Minibinder design against a phage protein from Alcaligenaceae

The binder covers one face of a helix near the C-terminus of an Alcaligenaceae phage protein, reaching toward the preceding loop and a neighbouring helix. This surface mixes leucines and a tyrosine with polar and charged residues.

Target sequence: MSKLTGDDLIWNWVRWTWSGATVGNMEVYVSEEEDYRPINHHHAMEVEAMHAALPWHERMIIIAEYPQKNVMFGQLEGRARMAKALDWIADTTGVALTETEYKLYLGLFRSLVERRLA

The starting design, a 67-residue minibinder, meets it with helices 1 and 3: NSEEEAEKLLERLFKIQKSGKISAKELEKAEKRFKNFKKKNKKKKKFQNTIFIAQRALSALKEEKAQ

Computed backbone of the complex, before any changes:
Amino acid sequence: MSKLTGDDLIWNWVRWTWSGATVGNMEVYVSEEEDYRPINHHHAMEVEAMHAALPWHERMIIIAEYPQKNVMFGQLEGRARMAKALDWIADTTGVALTETEYKLYLGLFRSLVERRLA
Amino acid sequence: NSEEEAEKLLERLFKIQKSGKISAKELEKAEKRFKNFKKKNKKKKKFQNTIFIAQRALSALKEEKAQ
């Protein structure tokens, strides 16, 4: 691959956040095989810092779109995931985001990560 | 109405971001629309988040284009 995307770098960070977990279930490993790549620790730490600097409602967008072992979002795709995330963010923070605002925040974070690390 | 204008502003910014190519002309148009929206709505509490994210999006797109 000639260029890492922001999406690739954020998934690397997600794998890093899970790297301390011992998983003995092969079915869980099979479901994670598309994410089974070497972890770049420098990149992961940089993404962690960028994510931690966000306001909580923005951090929650990234959590929902890059679900770790969180079953709340891990089985959802596309629009259903966004709808559930918008409800979750509103219930938790009181911030009612539109779909367009959600997408814009997500895209801004991807672009920032890509520009800083790719 | 102002709600419709807010959505159009955010959609335009999203489309510029998604395109992957940041045209100086399109960015200039978006910034002009943002300034007009902000001037019209800056005292309305319901649009403060829209103003905030639009400002951040414009700043990020300008920084990205400067790269």

Structures and outcomes alike are computed, not measured, with each effect taken from a comparison of predicted interfaces. Every round alters the best design so far, called the reference, and is judged against it. All changes are in the binder.

Round 1 makes E7->M in helix 1, where the glutamate hydrogen-bonds to target T100. Predicted affinity falls. No reliable pose emerges, perhaps because methionine cannot supply that hydrogen bond.

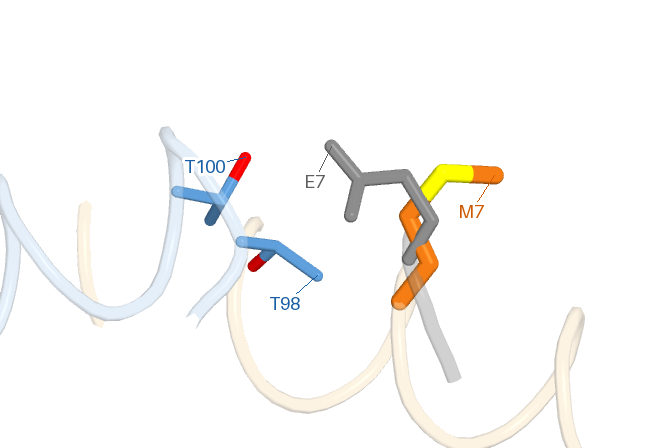
E7->M near target T98 and T100, with the old side chain gray, the new one orange and target residues blue. These views use one predicted model apiece and draw its polar contacts as dashes; the text counts only contacts that most of the models share.

Round 2 tries R56->W in helix 3, replacing a salt bridge to target E58. Predicted affinity is about the same, and R56 stays. The tryptophan rests against target Y105 and L108, and this packing, with new hydrogen bonds elsewhere, may offset the lost charge pair.

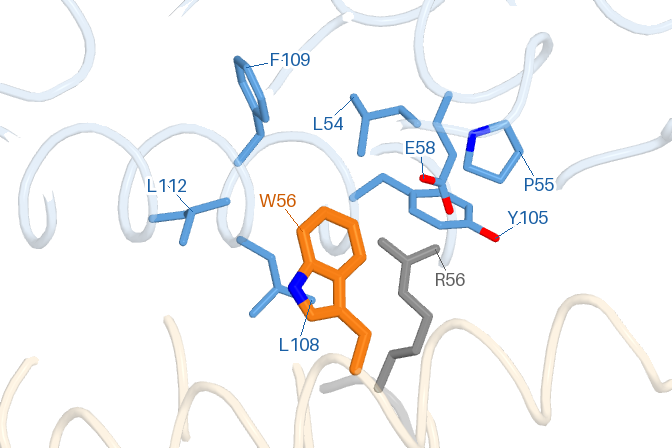
R56->W with target E58, Y105 and L108.

In round 3, F14->L alters a helix 1 residue lying against target K103 and L104. Predicted affinity rises sharply, and the variant becomes the reference. Leucine touches the same residues, so the contacts alone do not explain the gain. Its smaller, branched shape may fit better than the ring.

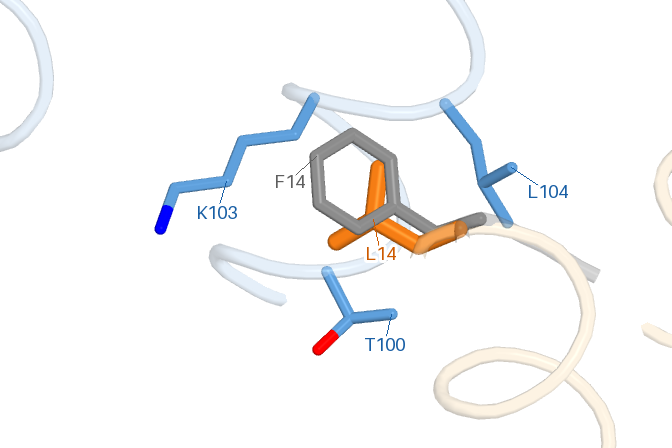
F14->L with target T100, K103 and L104.

Round 4 makes N49->R in helix 3, where asparagine only grazes target V95. This is a better predicted binder, and the change is kept. Arginine lies along target V95 and L97, hydrogen-bonds to the backbone of A96 and forms a salt bridge with E101. Its length probably lets it engage both loop and helix.

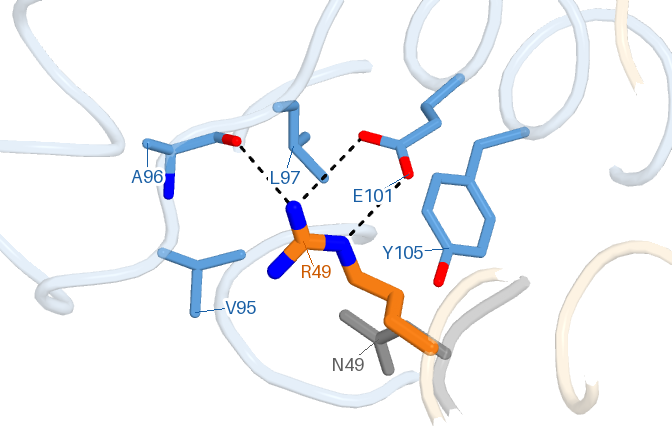
N49->R with target V95, A96, L97 and E101.

Round 5 tests Q17->F in helix 1. The glutamine hydrogen-bonds to the backbone of target L104 and sits against G107. The variant scores far below the reference. Phenylalanine touches target L108 instead, while binder L10, E64 and Q67 lose contacts, suggesting that the ring both removes a polar anchor and disturbs the wider fit.

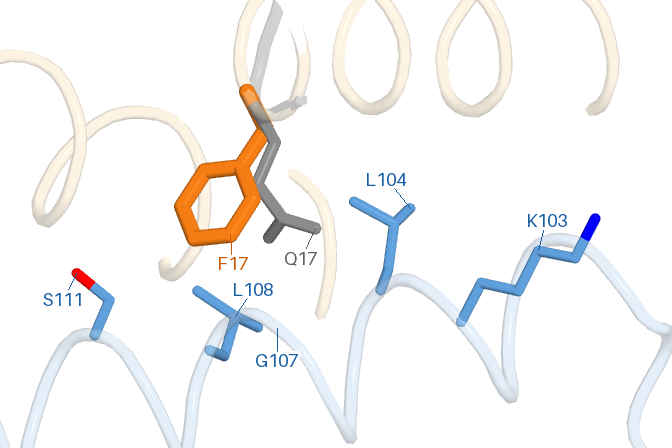
Q17->F with target L104, G107 and L108.

In round 6, L10->Y replaces a helix 1 leucine nestled against target E101 and L104. Predicted affinity is far lower. The binder can no longer be placed with confidence, possibly because tyrosine is too bulky here.

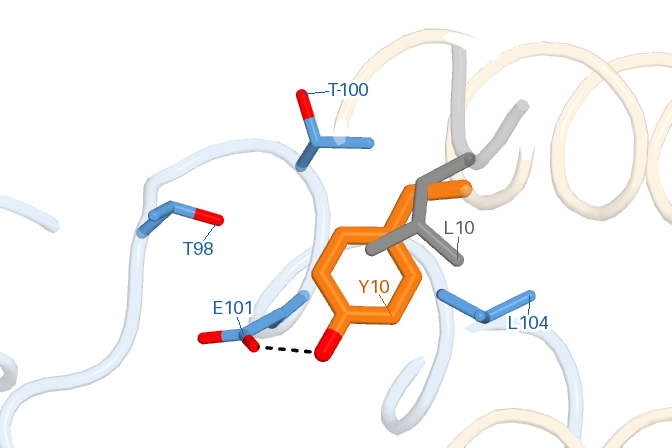
L10->Y with target E101 and L104.

Round 7 makes L14->M, where the reference's leucine touches target T100, K103 and L104. The variant underperforms badly in silico. Methionine retains only the K103 contact. Since phenylalanine also does worse than leucine, this site seems to select for shape as well as hydrophobicity.

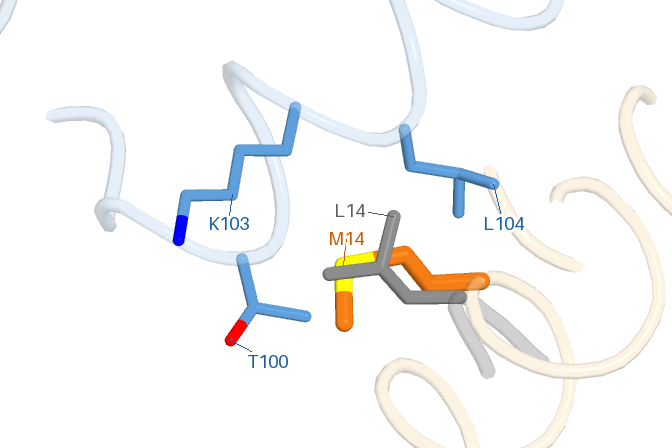
L14->M with target T100, K103 and L104.

Round 8 combines Q17->R/R49->V. The glutamine contacts target L104 and G107, while the arginine spans the target loop and E101. Predicted affinity falls steeply, and no dependable pose remains. Valine presumably cannot reproduce arginine's reach or charge, but either change could be responsible.

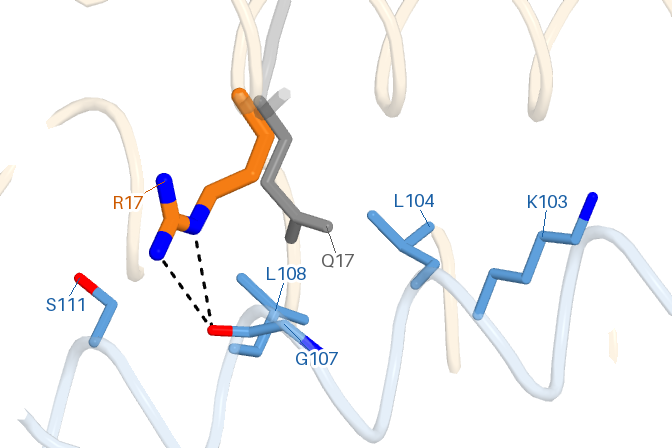
Q17->R with target L104, G107 and S111.

Round 9 tries L10->Y/E64->M, replacing the leucine against target E101 and L104 and a helix 3 glutamate hydrogen-bonded to target S111. The result is a much poorer predicted binder, with an uncertain placement. The tyrosine alone does similar damage, so little can be inferred about the methionine.

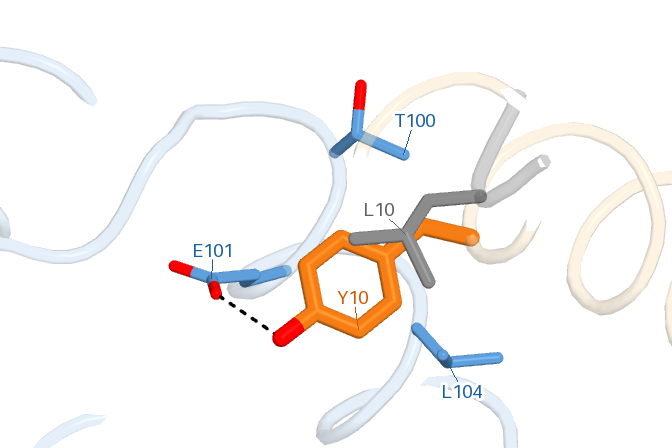
L10->Y with target T100, E101 and L104.

Round 10 makes I53->L/A60->F in helix 3. The isoleucine touches target E101, L104 and Y105, and the alanine just brushes L108 and R115. The variant scores above the reference and replaces it. L53 keeps the same partners, while F60 spreads over target L108, S111, L112 and R115. Binder Q17 shifts its hydrogen bonding to target S111 and the G107 backbone, and binder E64 loses its bond to S111. The ring plausibly covers surface that alanine leaves open, though neither change is tested alone.

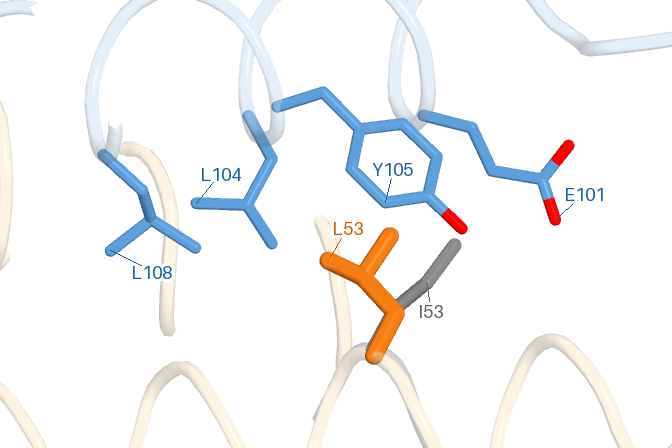
I53->L with target E101, L104 and Y105.

In round 11, L14->G/L53->Y replaces one leucine against target K103 and L104 and another against E101, L104 and Y105. Predicted affinity is much lower, with no trustworthy pose. Glycine removes packing and may weaken helix 1, while tyrosine may crowd the interface; their effects cannot be separated.

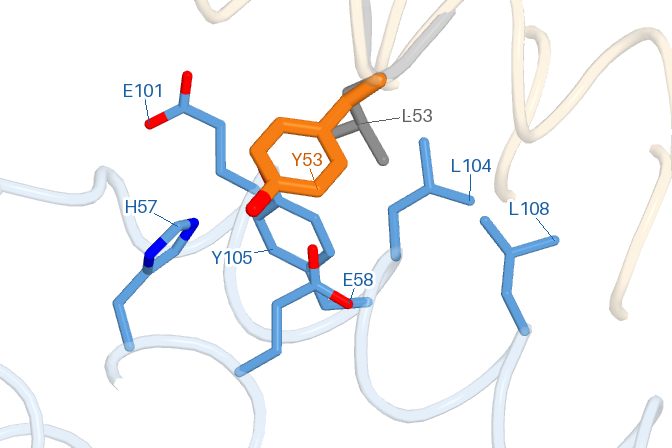
L53->Y, laid onto the earlier design's pose, with target E101, L104 and Y105.

Round 12 tests L53->K alone, at the leucine touching target E101, L104 and Y105. The variant scores far below the reference. Its placement is unresolved, probably reflecting the cost of burying a charge beside target L104 and Y105, even with E101 nearby.

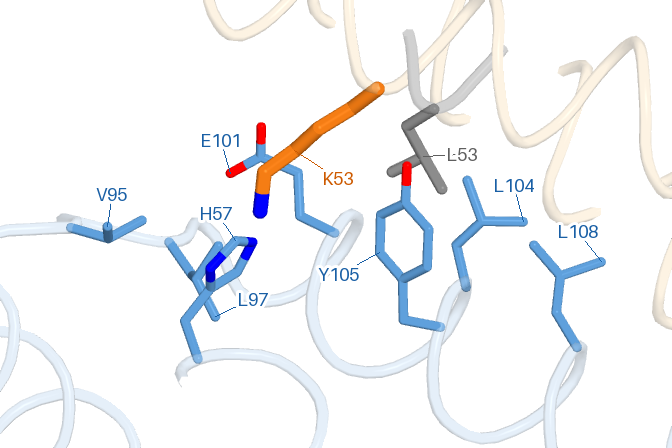
L53->K with target E101, L104 and Y105.

Round 13 makes A57->L in helix 3, where alanine meets target L104 and L108. Predicted affinity barely moves, so A57 stays. Leucine touches the same pair, and binder L10 and R56 gain packing, but Q17 trades its hydrogen bonds to target G107 and S111 for the L104 backbone. These shifts may cancel out.

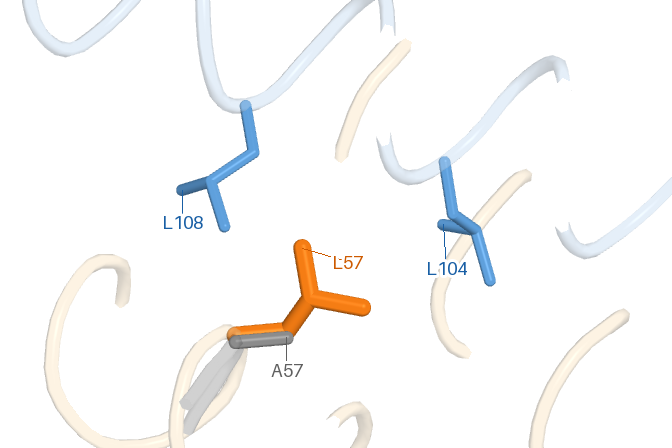
A57->L with target L104 and L108.

Round 14 tries K8->A at a helix 1 position with no persistent target contact. The variant scores about level with the reference and is not kept. Alanine likewise stays out of the interface, which probably explains the result.

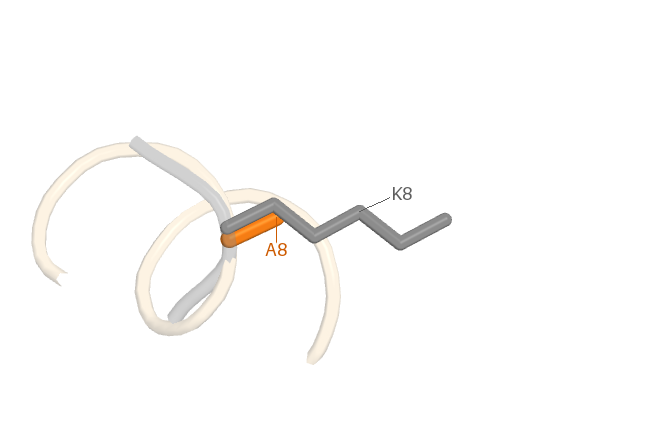
K8->A, with no target residue close enough to draw.

Round 15 pairs L53->N/A57->D, at residues that together cover target E101, L104, Y105 and L108. In silico, the variant underperforms by a wide margin. No convincing pose is found, likely because polar side chains now face hydrophobic surface, though each change's share is unknown.

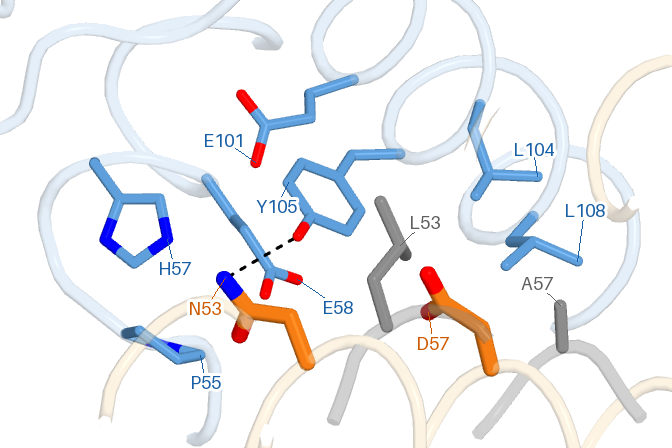
L53->N/A57->D with target E101, L104, Y105 and L108.

Round 16 makes E31->K/L58->I, in helices 2 and 3, where neither residue consistently touches the target. Predicted affinity is essentially unchanged, and the reference stands. The new side chains also form no lasting target contacts.

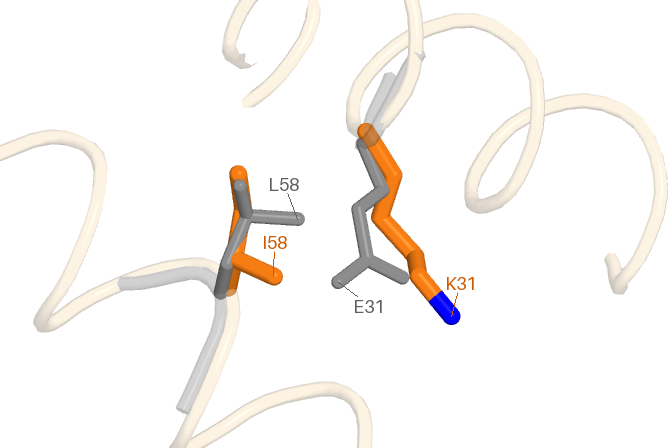
E31->K/L58->I, with no target residue close enough to draw.

The best design carries F14->L/N49->R/I53->L/A60->F. It is a far better predicted binder than the start, with a confidently modelled interface.

Final sequence: NSEEEAEKLLERLLKIQKSGKISAKELEKAEKRFKNFKKKNKKKKKFQRTIFLAQRALSFLKEEKAQ

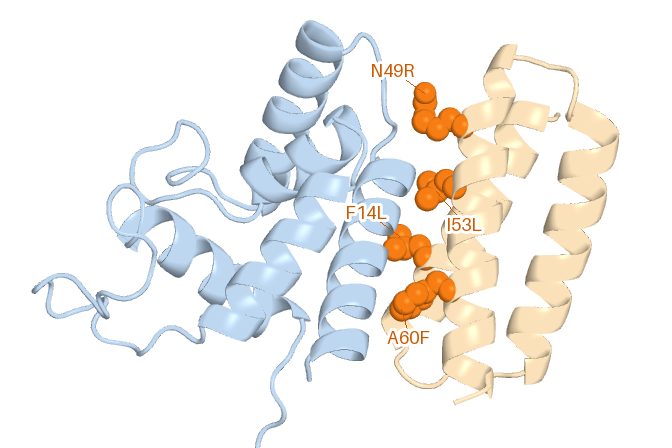
The final complex, with the target pale blue, the binder pale orange and side chains that differ from the start as orange spheres.

The predictions favor a closely fitted hydrophobic centre over target L104, Y105 and L108, extending to L112. On the binder, that means leucines at 10, 14 and 53, alanine or leucine at 57, and phenylalanine at 60, whose benefit is seen only together with L53. Around this centre they favor polar binder residues: E7 for target T100, Q17 for G107 and S111, and R49 for the loop and E101. Binder E63 and E64 pair with target R115, and binder R56 with target E58, although tryptophan serves about equally at 56. The changes to avoid, by these predictions, are aromatic rings at 10, 14 or 17, methionine at 7 or 14, and charge in the hydrophobic centre, most clearly at 53.